User: What surface of Immunity protein 74 does this antibody Fv cover?

Target: MKITGTRSTITFDLENGFLLKAQGELLINKKFVVYKDSMTHWEPPHENLPITPREIDNIINMAKKMESDQTIQLDFI

Starting design: VH: QVQLQQSGPELVRPGASVKMSCKASGYSLTIYAMHWVKQRPGQALEWIGMINERINETTLNQKFRGKATLNVDKSSNTAYMQLSSLTSEDSAVYYCARDYNDKDYWGQGTTLTVSS VL: DIQMTQSPASLSASVGETVTITCRASENIGYQLTWYQQKQGKSPQLLVYNANKLAEGVPSRFSGSGSGTQFSLKINSLQPEDFGGYFCQHYWFLPLTFGGGTKLEVK

Predicted complex (target, then binder):
Amino acid sequence: MKITGTRSTITFDLENGFLLKAQGELLINKKFVVYKDSMTHWEPPHENLPITPREIDNIINMAKKMESDQTIQLDFI
Amino acid sequence: QVQLQQSGPELVRPGASVKMSCKASGYSLTIYAMHWVKQRPGQALEWIGMINERINETTLNQKFRGKATLNVDKSSNTAYMQLSSLTSEDSAVYYCARDYNDKDYWGQGTTLTVSS
Amino acid sequence: DIQMTQSPASLSASVGETVTITCRASENIGYQLTWYQQKQGKSPQLLVYNANKLAEGVPSRFSGSGSGTQFSLKINSLQPEDFGGYFCQHYWFLPLTFGGGTKLEVK
């Protein structure tokens, strides 16, 4: 999974053709808050497919496992 | 459509305070942040800070601590910035701004002139 | 704080020329960099985000490249409307900081 972002958005690229764009906020000290209620749609061409709570939890868990002292820290709220 | 409409130009005396506004339409300041930026003629832009009501967060650039105060009025969906103890160094154009998806939104700017 | 060093500070060019503007970050910011255009008396306009992604409505003669600490904005075949100010901004973490700017003038 690859993670990229802007000041208020973050993209989870599952590297299988599926991307999820979430809303959030950039903070001090290499932190980014991700709004879980914005994790609602796949990006085109998959925007009409449902995203399940299990898929959301899997993305969150993968993102947390990818964290280190040298990466931006994600806080899912 | 997202729009940021800023208050008009201000002419003030040194030592006074000023409060300027940034009315957001097309999105809610109760969910998303607002950023403030200073631009003096011939100088680089300076990030002043941001306010995010959703997470109860206000973060200021250390250069602006004690100078700038950021607030949001939820009922009018309007962000405010107050500048205190004004000097000639505060004479600048001030922008409110944010990004949303792959776009950036900037207000038209508020010109502040501090004149003795 | 991350310092953004932009060069050149000013640049003279003719319509039809190709120009390149650079920004260097004082530490690794990945791809977390935007390029802005600013005309005299106007607010900044987004050109490029995430270092190399063209913003909506921006002509394809604009392109961004780079990652980590070295970034470039390239303008192919300059048009009359391209003259003005350009600057970069990082968004790796707060505080946000801007490059010093480049004034692009007609020769």

Model: It covers several strands and their adjoining loops, chiefly Thr6 to Ser8, Gln23 to Lys30, and Tyr35 with Asp37. Binder residues are marked HC (heavy chain) or LC (light chain), numbered sequentially along each; unmarked residues are the target's. All structures and binding outcomes here are computational estimates, and none has been measured.

User: What happens with asparagine in place of HC Tyr100?

Model: The candidate ranks worse than the starting design. This CDR-H3 tyrosine only grazes Ser8 and Gln23, yet with asparagine the complex cannot be placed reliably. The ring may support the loop's shape, though its sparse contacts don't establish that. The start remains the incumbent.

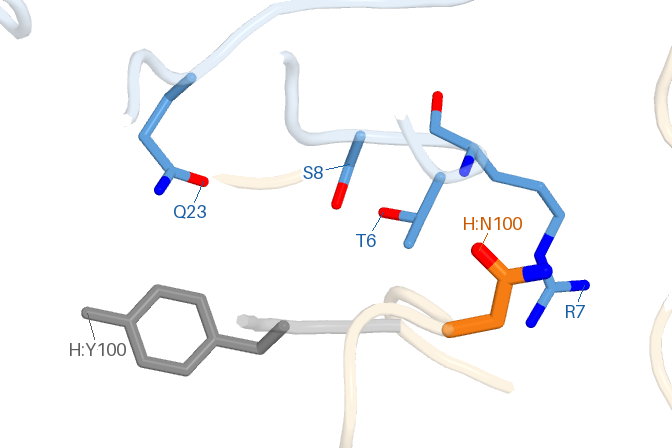
Asparagine in place of HC Tyr100, overlaid on the earlier pose near Ser8 and Gln23, with the old side chain gray, the new one orange and target residues blue. Only one of the repeated predictions is pictured each time, with dashes for its possible hydrogen bonds; the text goes by what most predictions agree on, which may be fewer bonds.

User: And tyrosine in place of LC Leu96?

Model: The predicted effect is neutral. In CDR-L3, leucine rests against Arg7, while the larger tyrosine meets Leu26 instead. One packing contact seems to substitute for another, and leucine stays.

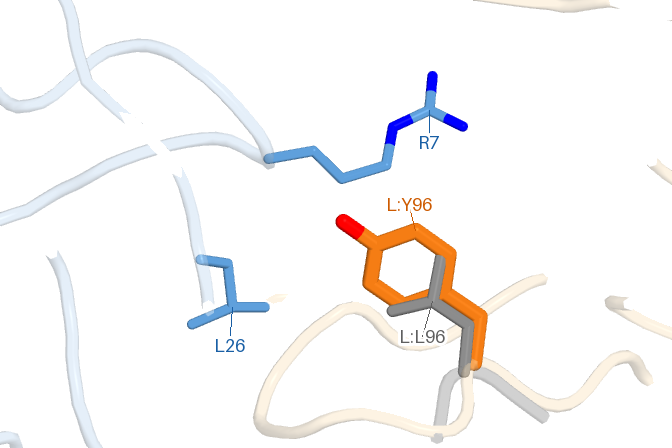
Tyrosine in place of LC Leu96, with Arg7 and Leu26.

User: How about aspartate in place of LC Phe93?

Model: This candidate is predicted to bind more tightly. Phenylalanine simply leans on Lys30, whereas aspartate fits against both Asn29 and Lys30 and hydrogen-bonds to their backbone. A carboxylate can accept bonds from a loop's exposed amides, which probably explains the gain. LC Trp92 also reaches Lys30, although HC Asp99 loses its bond to the Arg7 backbone. This becomes the incumbent.

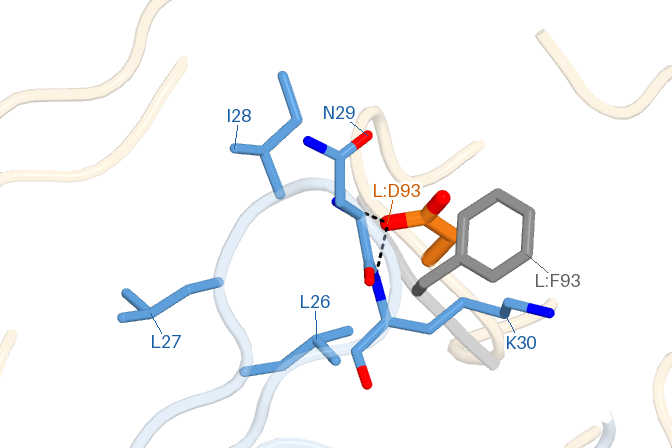
Aspartate in place of LC Phe93, beside the stretch from Leu26 to Lys30.

User: Next door, what does threonine in place of LC Leu94 do?

Model: It ranks far worse. Leucine lies against Leu26, Leu27 and Ile28, a hydrophobic stretch of strand, and with threonine no dependable binding arrangement emerges. The shorter, more polar side chain presumably cannot cover that patch. Leucine is retained.

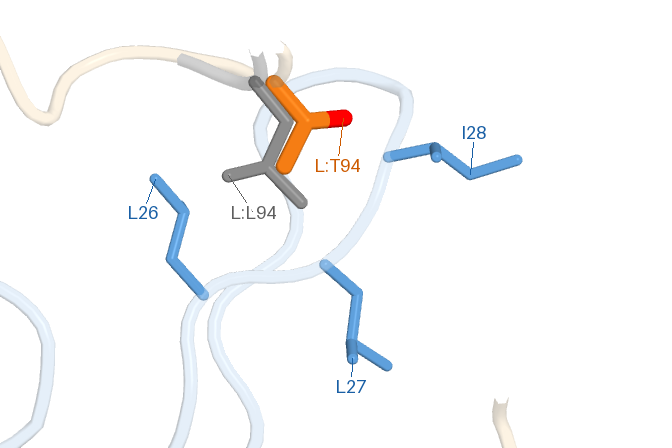
Threonine in place of LC Leu94, with Leu26, Leu27 and Ile28.

User: What about tyrosine in place of HC Glu57?

Model: The ranking is about the same. Glutamate at this CDR-H2 position hardly reaches Leu27; tyrosine sits against it and hydrogen-bonds to the Ile28 backbone. Around Glu25, however, HC His35 loses a hydrogen bond and HC Met50 its packing, while the HC Ala33 backbone gains a bond. These shifts may cancel, and the incumbent stands.

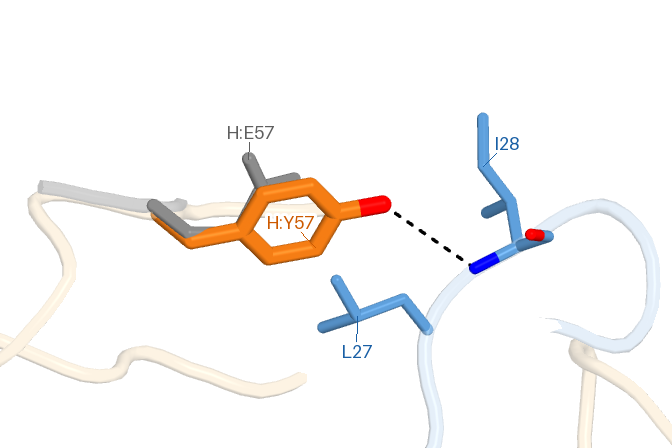
Tyrosine in place of HC Glu57, with Leu27 and Ile28.

User: Suppose we have tyrosine in place of HC Arg98 and isoleucine in place of LC Leu94?

Model: Binding is predicted to be weaker. Tyrosine settles against Ser8, which arginine only brushed, and isoleucine keeps all three of leucine's hydrophobic partners. LC Tyr31 leaves Thr4, but new contacts form at Gly5 and Lys21, so the contacts don't readily explain the decline. Either change could be responsible, and neither is kept.

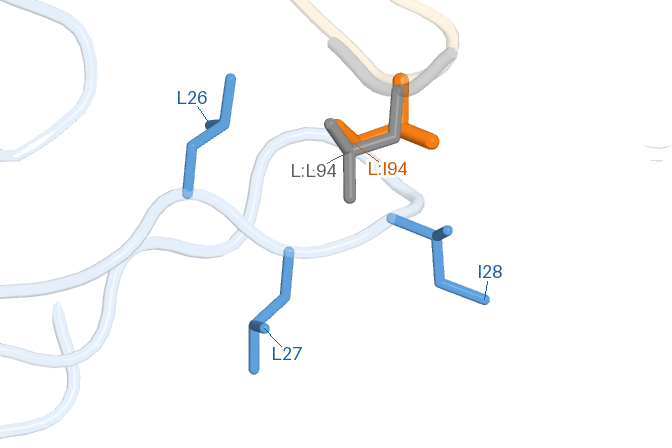
Isoleucine in place of LC Leu94, with Leu26, Leu27 and Ile28.

User: And glutamate in place of HC Ile55, with lysine in place of HC Arg98?

Model: The predicted effect is negative. Isoleucine in CDR-H2 spans Leu27 and Tyr35, while glutamate keeps only Tyr35. Lysine just skims Arg7, much as arginine skimmed Ser8. A charge beside hydrophobic surface is a plausible cost, but the two changes aren't separated, and both are dropped.

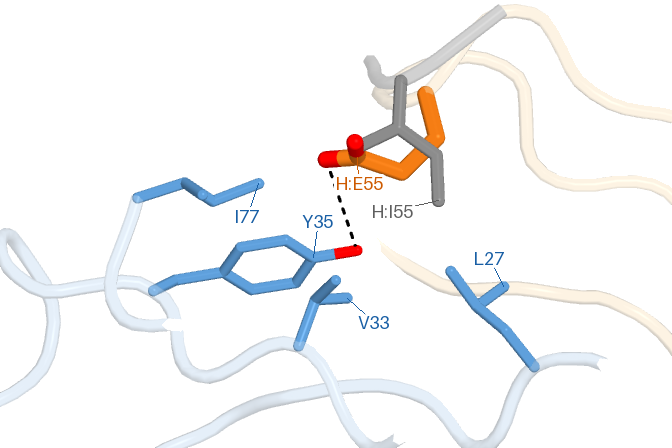
Glutamate in place of HC Ile55, among Leu27, Val33, Tyr35 and Ile77.

User: What comes of arginine in place of LC Tyr91 and asparagine in place of LC Leu94?

Model: That candidate ranks far worse. The original residues cover Thr6 and Arg7, and Leu26 to Ile28, respectively; without them the docking is uncertain. Arginine could put like charge near Arg7, and asparagine removes hydrophobic bulk, echoing the threonine result. Their shares are unknown, and the incumbent holds.

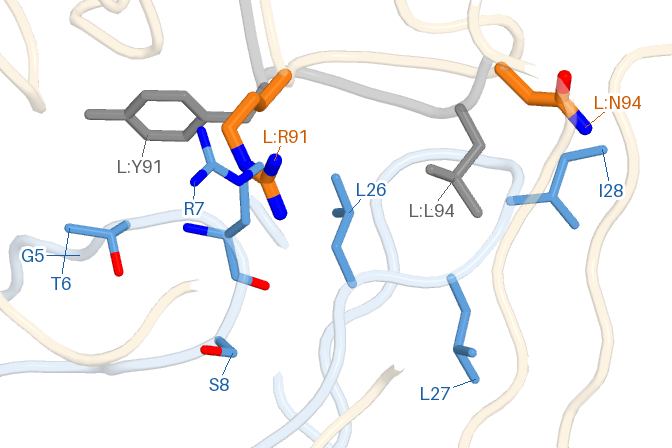
Arginine in place of LC Tyr91 and asparagine in place of LC Leu94, overlaid on the earlier pose near Thr6, Arg7 and Leu26 to Ile28.

User: What if tyrosine in place of HC Glu57 comes with lysine in place of LC Gln32?

Model: Together they are predicted to bind more tightly. Tyrosine again covers Leu27 and bonds to the Ile28 backbone. Lysine, in CDR-L1, lightly touches Gly5 as glutamine did, and also Ile72. Some contacts with Thr9, Gln23 and Glu25 disappear. Since tyrosine alone was neutral, the gain seems to need the lysine or the combination, though lysine's faint contacts don't show why. Both carry forward.

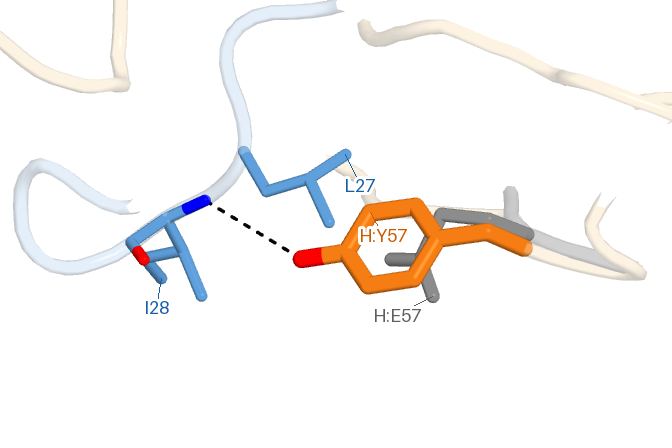
Tyrosine in place of HC Glu57, next to Leu27 and Ile28.

User: How do asparagine in place of HC Tyr32 and glutamate in place of HC Asp104 fare?

Model: They rank better. Asparagine in CDR-H1 gives up tyrosine's packing on Gln23 and only skirts Ser8 and Glu25, while the longer glutamate preserves the salt bridge with Arg7. HC Ala33 gains a backbone bond to Glu25, HC His35 meets Arg7 and HC Ile55 meets Tyr35, but CDR-H3 loses polar contacts with Ser8, Gln23 and Glu25. The heavy chain may be settling more comfortably, with neither change individually creditable. This is the new incumbent.

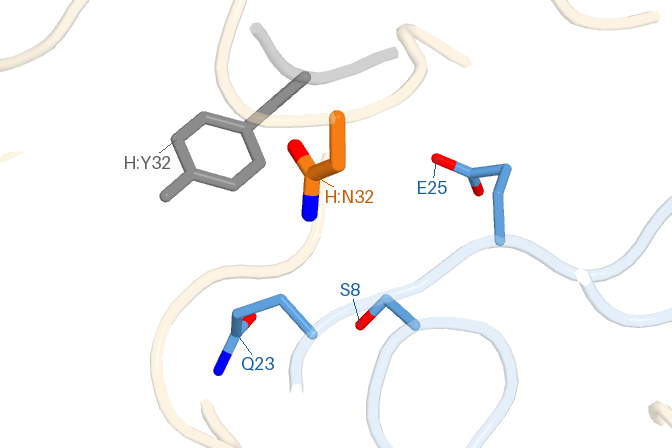
Asparagine in place of HC Tyr32, with Ser8, Gln23 and Glu25.

User: What about tyrosine in place of HC Arg54 and phenylalanine in place of LC Asp93?

Model: The predicted effect is roughly nil. Tyrosine keeps arginine's contact with Tyr35 but forfeits the Asp37 salt bridge. Phenylalanine trades aspartate's backbone bonds for packing against Lys30 and Ile72. HC Ile31 gains contacts with Gln23 and Tyr35, perhaps compensating. Neither change is adopted.

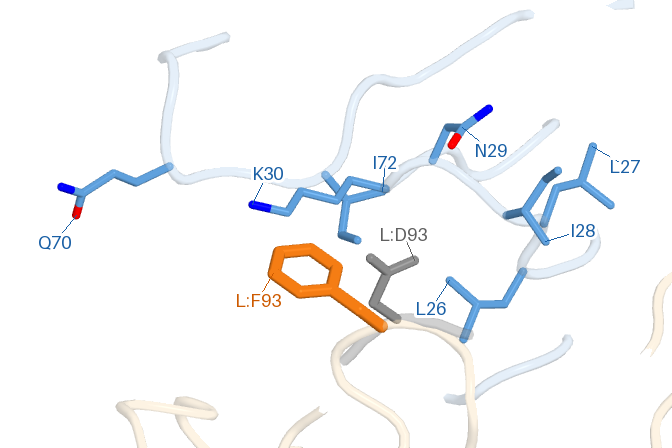
Phenylalanine in place of LC Asp93, with Asn29, Lys30 and Ile72.

User: And tryptophan in place of HC Tyr57, plus phenylalanine in place of LC Tyr91?

Model: The candidate is predicted to bind far more weakly. Tryptophan still covers Leu27 but loses the Ile28 backbone bond, and HC Met50 comes off Glu25. Phenylalanine keeps tyrosine's contacts with Thr6 and Arg7. Both changes remove a hydroxyl, and tryptophan adds bulk; any of these could matter, so the cause is unresolved. Both tyrosines stay.

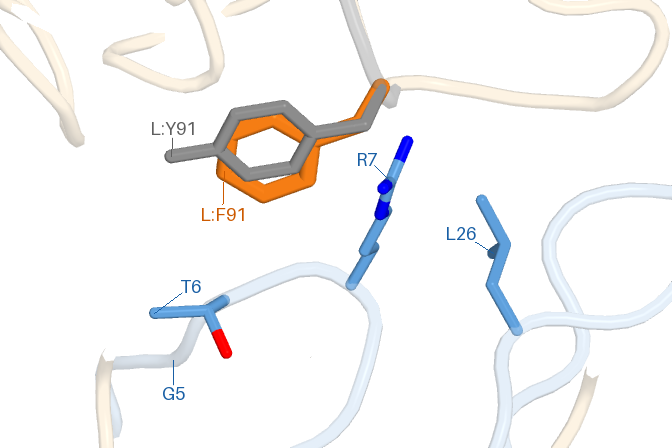
Phenylalanine in place of LC Tyr91, with Thr6 and Arg7.

User: What happens with threonine in place of HC Asn101 and glycine in place of HC Glu104?

Model: It ranks worse. Asparagine has no consistent partner, and threonine adds only glancing contact with Thr6 and Ser8. Glycine eliminates the Arg7 salt bridge and may loosen CDR-H3. That is the likelier cost, though it isn't tested alone. The incumbent is unchanged.

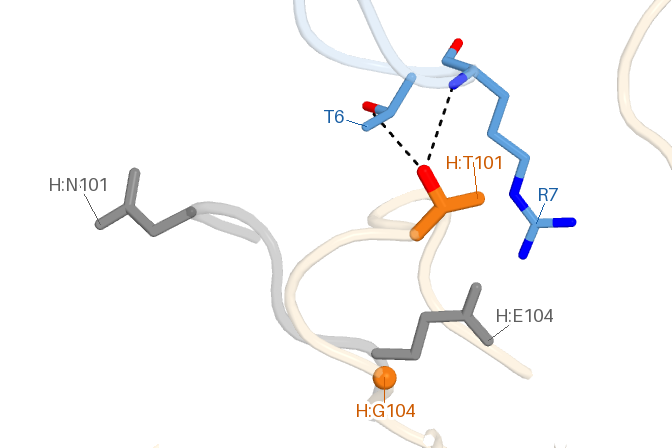
Threonine in place of HC Asn101 and glycine in place of HC Glu104 near Thr6 and Arg7, with the old binder overlaid on the new pose.

User: How about isoleucine in place of LC Lys53?

Model: Predicted binding is essentially unchanged. Neither side chain at this CDR-L2 position holds a contact with the target. Other residues pick up Thr4, Thr9 and Lys21 without evident benefit, and lysine remains.

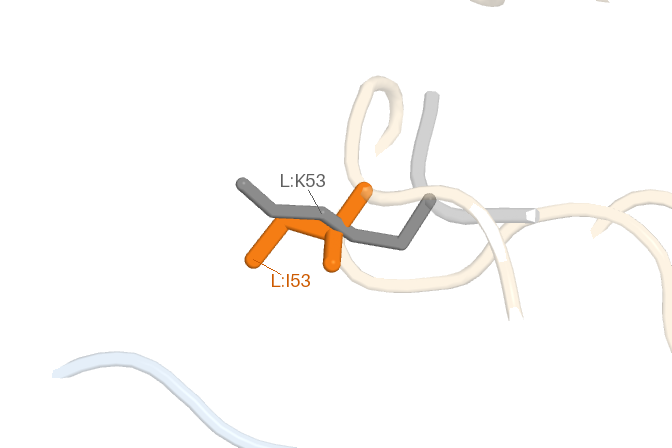
Isoleucine in place of LC Lys53, with no target residue close enough to draw.

User: And valine in place of HC Asp99, with isoleucine in place of HC Lys103?

Model: The predicted effect is positive. Aspartate forms a salt bridge with Arg7 and a hydrogen bond to Ser8; valine simply nestles against both. HC position 103 stays clear of the target either way. HC Tyr100 regains Gln23, the HC Asn101 backbone bonds to Ser8, and HC Ile55 shifts from Tyr35 to Ile77. With HC Glu104 still pairing with Arg7, a second acid may be dispensable, but either change could be reshaping CDR-H3. Both are kept.

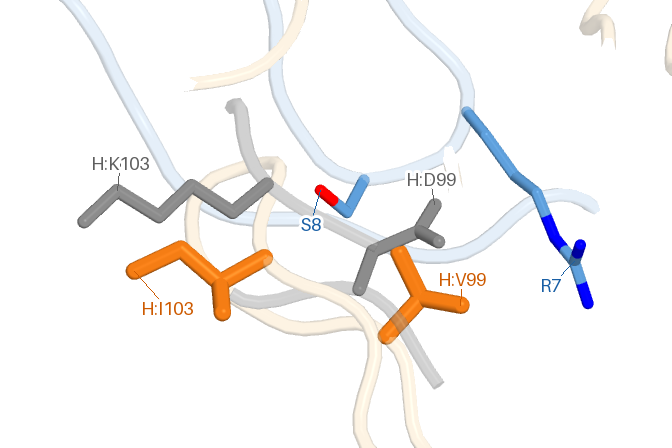
Valine in place of HC Asp99 and isoleucine in place of HC Lys103, with Arg7 and Ser8.

User: Which design is best overall?

Model: That last candidate, which ranks far better than the start and has a confidently predicted interface. It carries HC Asn32, Tyr57, Val99, Ile103 and Glu104, and LC Lys32 and Asp93.

Final design: VH: QVQLQQSGPELVRPGASVKMSCKASGYSLTINAMHWVKQRPGQALEWIGMINERINYTTLNQKFRGKATLNVDKSSNTAYMQLSSLTSEDSAVYYCARVYNDIEYWGQGTTLTVSS VL: DIQMTQSPASLSASVGETVTITCRASENIGYKLTWYQQKQGKSPQLLVYNANKLAEGVPSRFSGSGSGTQFSLKINSLQPEDFGGYFCQHYWDLPLTFGGGTKLEVK

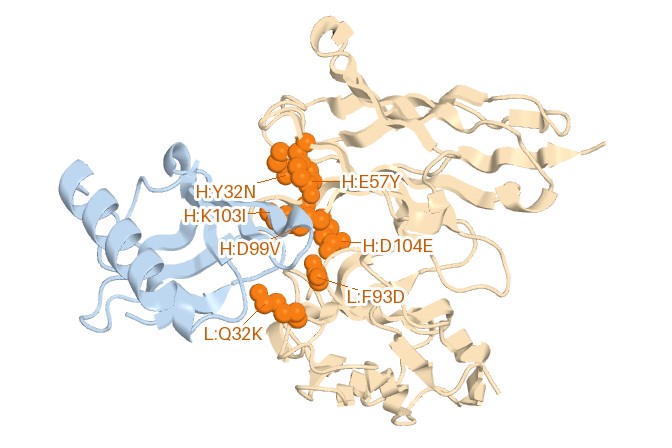
The final complex, with the target pale blue, the binder pale orange and side chains that differ from the start as orange spheres.

User: So what does this target want from a binder?

Model: The predictions favor hydrophobic cover for Leu26 to Ile28, supplied by LC Leu94, HC Ile55 and HC Tyr57, whose hydroxyl can also reach the backbone. At the Asn29 and Lys30 loop they favor a small hydrogen-bond acceptor, LC Asp93, the clearest gain from a single change.

Around Arg7, the preferred arrangement is an acid at HC 104, with packing from LC Tyr91 and HC Val99. Polar partners complete the modelled interface: HC Asn52 for Glu25 and Tyr35, HC Arg54 for Asp37, HC Asn101 for Gln23, and HC Asp102 for Thr6, Ser8, Thr9 and Lys21.

The predictions argue against small polar residues at LC 94 and asparagine at HC 100. From paired changes, they more tentatively discourage a charge at HC 55, glycine at HC 104, and replacing LC Tyr91 or HC Tyr57, even with another aromatic.